Designing a nanobody against a Nocardia ESAT-6-like protein

An aspartate held jointly by a binder arginine and tyrosine marks one end of this helical site on the target, an ESAT-6-like protein from Nocardia.

Target sequence: MVDYSRDFAFDIDELDQLISRSDGFIGFLADSLDGINNRIATIQQNWHGSAAVAQEDAYREWASGAAAVIDGLTQMYNAAVTARDAYSQAADTNLRMSGG

Starting nanobody sequence: QVQLQESGGGLVQAGGSLRLSCAASGSLLRYRTVGWYRQAPGKQRELVAVIKKEETKYADSVKGRFTISRDNAKNTVYLQMDSLRPEDTAVYYCNARYGSDGSNEYWGQGTQVTVSS

A model of the two together, with the target as the first chain:
Amino acid sequence: MVDYSRDFAFDIDELDQLISRSDGFIGFLADSLDGINNRIATIQQNWHGSAAVAQEDAYREWASGAAAVIDGLTQMYNAAVTARDAYSQAADTNLRMSGG
Amino acid sequence: QVQLQESGGGLVQAGGSLRLSCAASGSLLRYRTVGWYRQAPGKQRELVAVIKKEETKYADSVKGRFTISRDNAKNTVYLQMDSLRPEDTAVYYCNARYGSDGSNEYWGQGTQVTVSS
């Protein structure tokens, strides 16, 4: 297994990749919500009755759940960015300080 | 959870300028539809400007005078207000949501803008 001295170097590159992929995934989900909203608005103009209402309700529940997932991913993303920034700052100050 | 904080309001002479800021915690504004709304006393809240990705839309009454923009690094949306008029006097609110129907929508507390003659 990798020793302690190598684990820190690995973490920075992997953390950057995680940040980038998380950002891309958050953007993809947000774009998907917007696209689905536009298609549902088109359907509602052409549909009438209880079937249209049921479809709109199901979509709104899905969108609410997707938004909650996006918010959770955003919390992970922010924590990863904070960790990466702290690690980069410690590297810049040459880890001789025990401040962090 | 998600919180929006407006700042930059105040008292300004007609013809002057202000820049409002909307900073967010708990959400990335670059992936939301973000808008500025205003409410004058006794009036309904009305849309002023909205930004979604790089697309912007403005109320007719502010076109050419107001500019909405986004700073992704600071997770902040701005409203630059130039050539201010007394009728621009209102409380200005920041709004952030996903999609067009207000899904997972949040509002700021508002910031007062007062334009004197």

All structures and outcomes here are computed, and none has been confirmed by experiment. Numbering runs sequentially along each chain and follows no antibody scheme.

In the starting binder's first loop, CDR1, Arg30 and Tyr31 meet that aspartate, Asp23, while Leu28 rests against target Tyr77. In CDR2, Lys52 and Lys53 pair with target Asp34 and Asp31, respectively. CDR3 covers a nonpolar patch and reaches target Arg60.

1. Ser27Lys, in CDR1, is predicted to weaken binding greatly relative to the starting design. The serine only grazes target Thr74, and with lysine the binder has no reliable placement. A long, charged side chain may be hard to accommodate here, but so faint an original contact does not explain the loss.

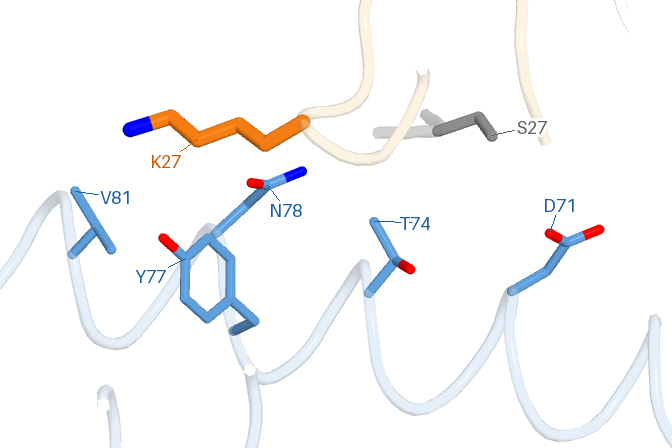
Ser27Lys overlaid on the earlier pose, with the old side chain gray, the new one orange and target residues, including Thr74 and Tyr77, blue. Each close-up shows one of several predicted models, with close polar atoms joined by dashes; the discussion ignores those that don't recur across predictions.

2. Ser27Gly with Tyr31Arg ranks far lower than the starting design. Binder Tyr31 hydrogen-bonds to the side chain and backbone of target Asp23 and lies against Asp23, Ile26 and Gly27. Arginine could in principle pair with the aspartate, yet no dependable pose emerges. Its shape may fit poorly, or glycine may loosen the loop; this candidate cannot separate the two.

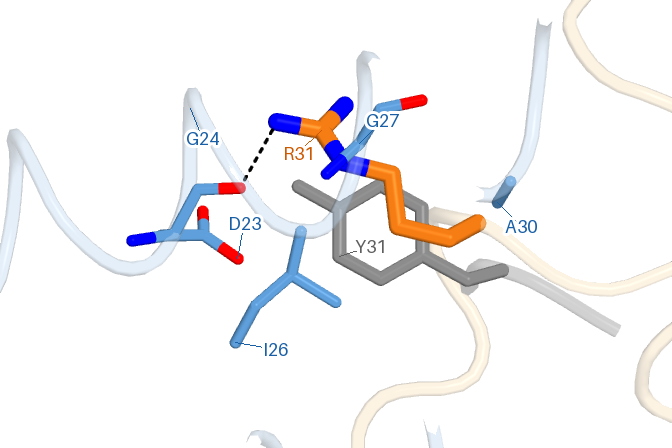
Tyr31Arg beside target Asp23, Ile26 and Gly27.

3. With Arg30Tyr, the modelled interface deteriorates sharply. Binder Arg30 forms a salt bridge with target Asp23 and a hydrogen bond with Tyr77, whereas the tyrosine candidate cannot be placed with confidence. Tyrosine can donate a hydrogen bond but has no positive charge, so losing the salt bridge is a plausible cause.

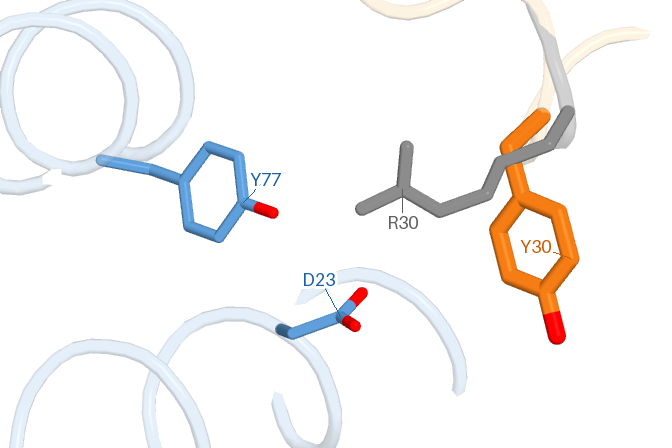
Arg30Tyr overlaid on the earlier pose, near target Asp23 and Tyr77.

4. Lys53Tyr in CDR2, together with Ser103Leu in CDR3, scores below the starting design. Binder Lys53 pairs with target Asp31, while Ser103 has no consistent partner. The new pose is uncertain. Removing a charge pair is the more obvious explanation, although the leucine may also contribute.

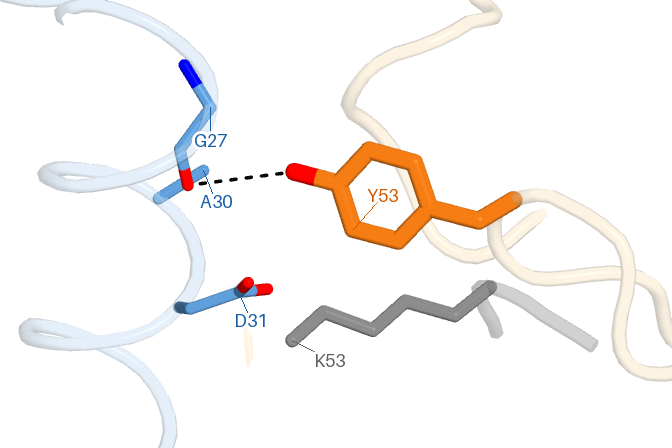
Lys53Tyr beside target Gly27, Ala30 and Asp31.

5. Ser100Asn and Tyr106Val change CDR3 together, and predicted affinity decreases steeply. Binder Ser100 merely brushes target Asn37, and Tyr106 makes no lasting contact with the target. The candidate nevertheless lacks a convincing pose, a result these contacts do not account for.

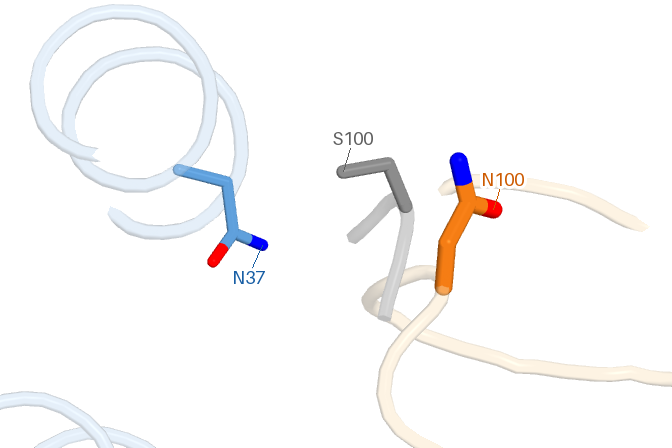
Ser100Asn overlaid on the earlier pose, near target Asn37.

6. Arg30Lys ranks lower than the starting design. Lysine keeps the positive charge, but the binder's position becomes uncertain, so charge alone appears insufficient. Arginine's broad guanidinium group probably spans target Asp23 and Tyr77 in a way that lysine's single amino group cannot. The retained charge may explain why the loss is smaller than with tyrosine.

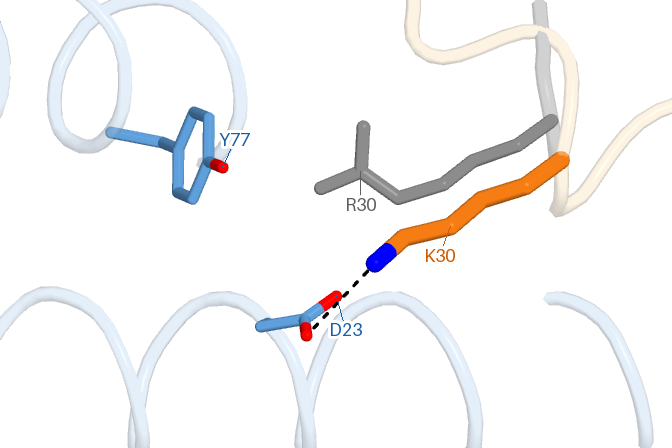
Arg30Lys with target Asp23 and Tyr77.

7. Ser100Thr leaves predicted affinity about the same. Threonine keeps the hydroxyl and adds a methyl group, and like serine it only skims target Asn37. The extra bulk seems to find little to help or hinder in this pose, and the replacement is not carried forward.

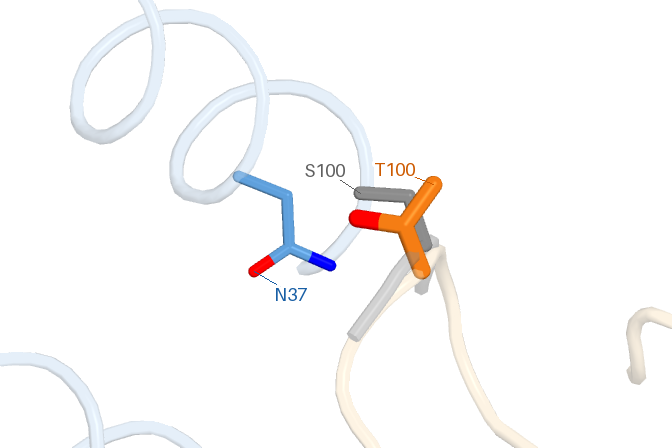
Ser100Thr next to target Asn37.

8. Tyr98Arg, in CDR3, is predicted to weaken binding severely. The tyrosine ring sits on target Ala30, Leu33 and Ile70, and with arginine no trustworthy pose remains. This nonpolar patch likely suits an aromatic ring much better than a charged group, which is costly to remove from water.

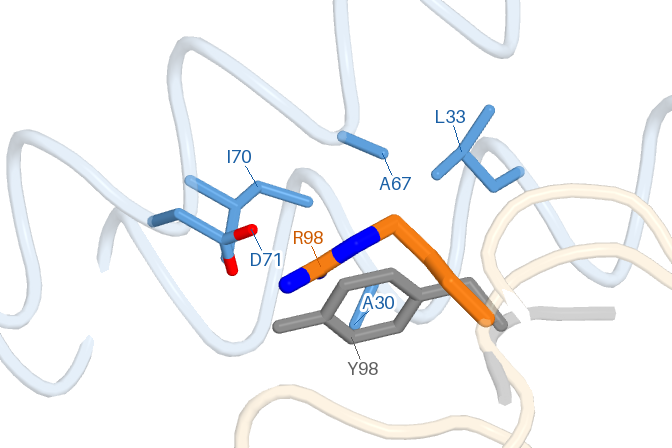
Tyr98Arg overlaid on the earlier pose, near target Ala30, Leu33 and Ile70.

9. Tyr31Leu combined with Asn104Glu scores far below the starting design. Leucine cannot reproduce the tyrosine's hydrogen bonds to target Asp23, and glutamate brings a charge to the position that rests on target Ala67. Either could be harmful, and without a reliable pose neither can be singled out.

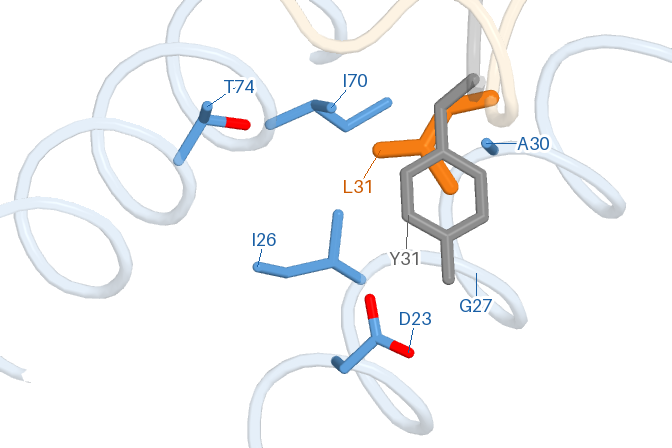
Tyr31Leu among target Asp23, Ile26, Gly27 and Ala30.

10. With Tyr106Lys alone, the modelled interface deteriorates greatly. Binder Tyr106 has no stable target contact, yet replacing it leaves the complex poorly defined. The contacts offer no explanation. The ring may support the shape of CDR3, which would also fit the loss in candidate 5, where it becomes valine.

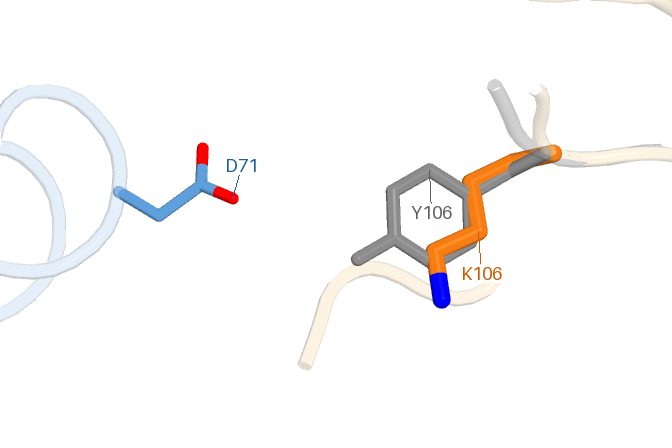
Tyr106Lys overlaid on the earlier pose, with target Asp71.

11. Arg30Ser ranks far lower than the starting design. Serine is neutral and presumably too short to link target Asp23 and Tyr77, and the binder finds no settled pose. Tyrosine, lysine and serine all fall short, suggesting that this position depends on arginine's combination of charge, reach and hydrogen-bonding geometry.

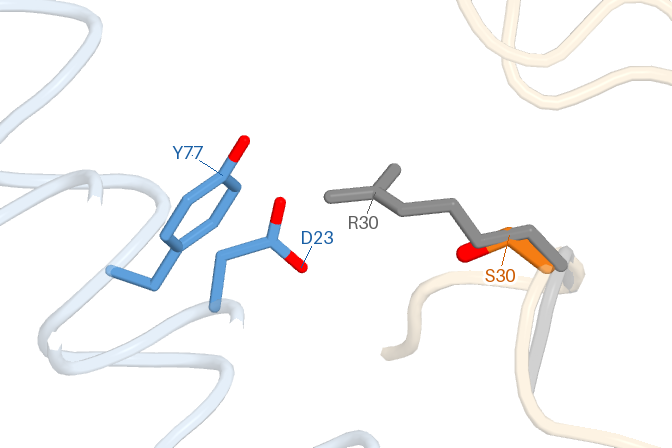
Arg30Ser overlaid on the earlier pose, beside target Asp23 and Tyr77.

12. Tyr31Lys is predicted to strengthen binding and becomes the best design so far. Lysine keeps the hydrogen bond to the backbone of target Asp23 and still lies along Ile26 and Gly27, but now meets the Asp23 side chain through a salt bridge. In CDR3, binder Ser100 also gains a hydrogen bond to target Asn38. Lysine's slender chain apparently preserves the packing while delivering a complementary charge. Arginine is also positive, so the loss in candidate 2 may reflect its bulkier tip or the accompanying Ser27Gly.

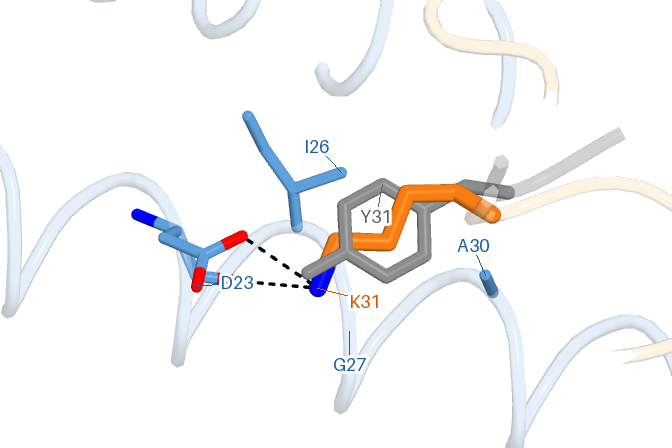
Tyr31Lys with target Asp23, Ile26 and Gly27.

13. Asn104Ser, added to the Lys31 design, scores below it. Binder Asn104 rests against target Ala67, which the shorter serine hardly reaches. Both side chains are polar and uncharged, so reduced packing is the likely cost, and asparagine stays.

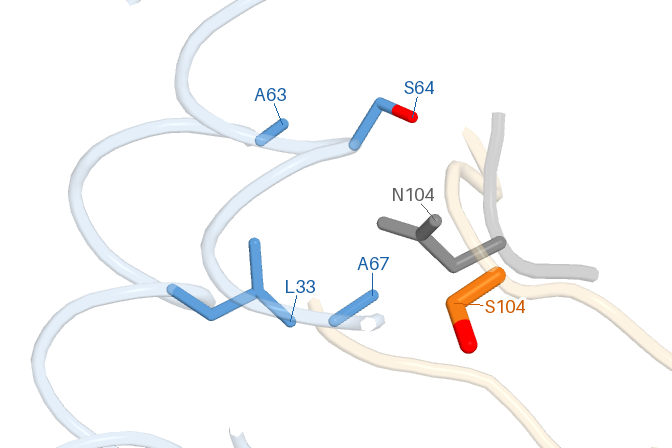
Asn104Ser near target Ala63, Ser64 and Ala67.

14. With Asp101Gly and Ser103Val added to the Lys31 design, predicted affinity increases, and both are carried forward. Binder Asp101 lies against target Asn37 and forms a salt bridge with Arg60; glycine gives these up and hydrogen-bonds to Asn37 through its backbone. Binder Ser103 only grazes Asn37 and Arg60, whereas valine nestles against target Arg60 and Ala63 and makes its own backbone hydrogen bond to Asn37. Binder Tyr98 also gains contact with target Asp34. Glycine's flexibility and valine's nonpolar surface may let the loop sit closer, outweighing the lost salt bridge, but neither replacement is tested alone.

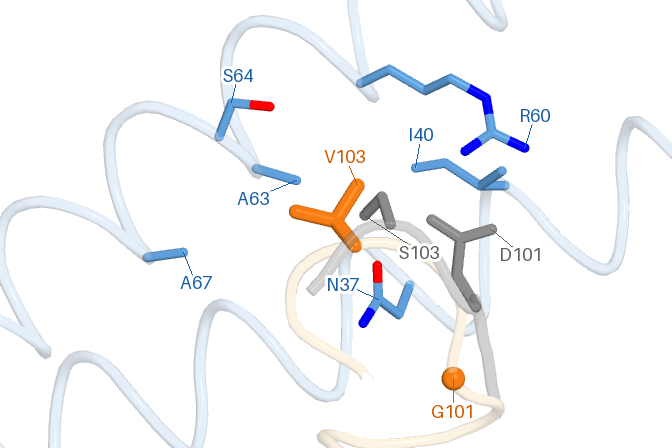
Asp101Gly and Ser103Val with target Asn37, Arg60 and Ala63.

15. Ser100Thr, now made in the design carrying Lys31, Gly101 and Val103, ranks lower than that design. Both serine and threonine hydrogen-bond to target Asn38 through backbone and side chain, but threonine loses the close packing against it. The same replacement is neutral in candidate 7, where this position scarcely meets the target. A more closely engaged loop may have less room for a branched side chain, and serine is kept.

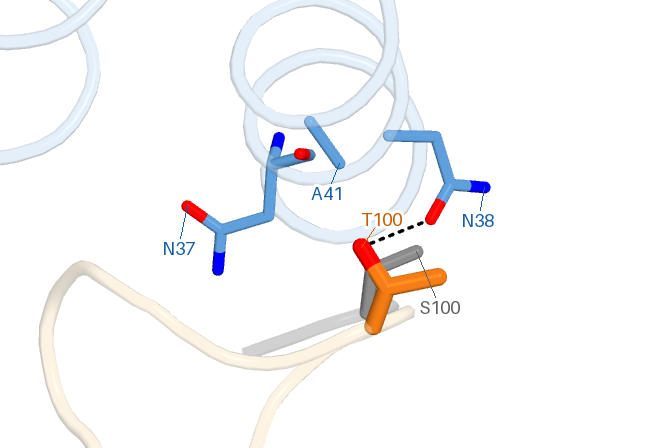
Ser100Thr beside target Asn37, Asn38 and Ala41.

16. Lys31Tyr with Lys57Asn scores far below the best design so far. The restored tyrosine hydrogen-bonds to target Asp23 and lies against Asp23, Ile26, Gly27 and Ala30, but the salt bridge is gone. Farther away, binder Tyr98 loses its contact with target Asp34, and Val103 its backbone hydrogen bond to Asn37. Position 57, in CDR2, has no regular target partner with either side chain. Candidate 12 points to the reversal at position 31 as a likely cause, although an indirect effect of Lys57Asn cannot be excluded.

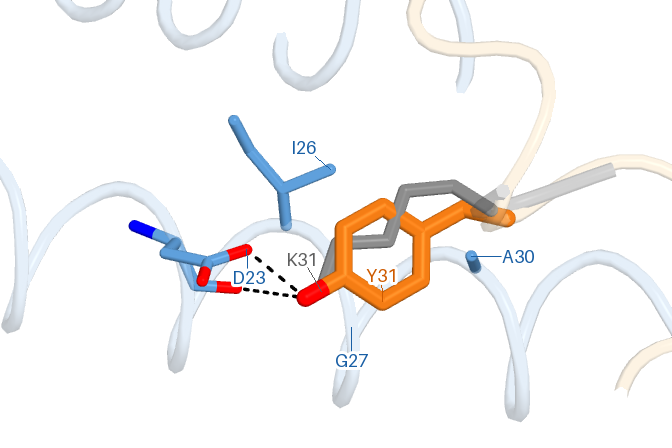
Lys31Tyr with target Asp23, Ile26, Gly27 and Ala30.

The best design overall is candidate 14, which carries Tyr31Lys, Asp101Gly and Ser103Val. It ranks far higher than the starting design, and its interface is predicted with confidence.

Final nanobody sequence: QVQLQESGGGLVQAGGSLRLSCAASGSLLRKRTVGWYRQAPGKQRELVAVIKKEETKYADSVKGRFTISRDNAKNTVYLQMDSLRPEDTAVYYCNARYGSGGVNEYWGQGTQVTVSS

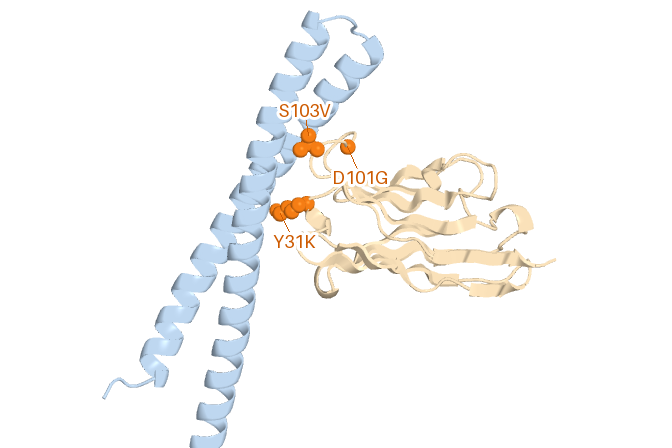
The whole final complex, with the target pale blue, the binder pale orange and the side chains that differ from the start as orange spheres.

The predictions favor a binder that answers the target's aspartates with positive side chains of suitable shape: arginine at position 30 for Asp23 and Tyr77, lysine at 31 for Asp23, and lysines at 52 and 53 for Asp34 and Asp31. They also favor aromatic Tyr98 over the target's Ala30, Leu33 and Ile70 patch, and enough length at 104, as in asparagine, to reach target Ala67. Between these positions, small Ser100 and Gly101 together with nonpolar Val103 accompany a CDR3 backbone that hydrogen-bonds to target Asn37 and Asn38.

The same predictions argue against replacing binder Arg30, putting a charge on the nonpolar patch, shortening Asn104 or adding a branch at 100 once the loop is closely engaged. They also disfavor lysine in place of binder Ser27 or Tyr106, even though those residues have little or no contact with the target.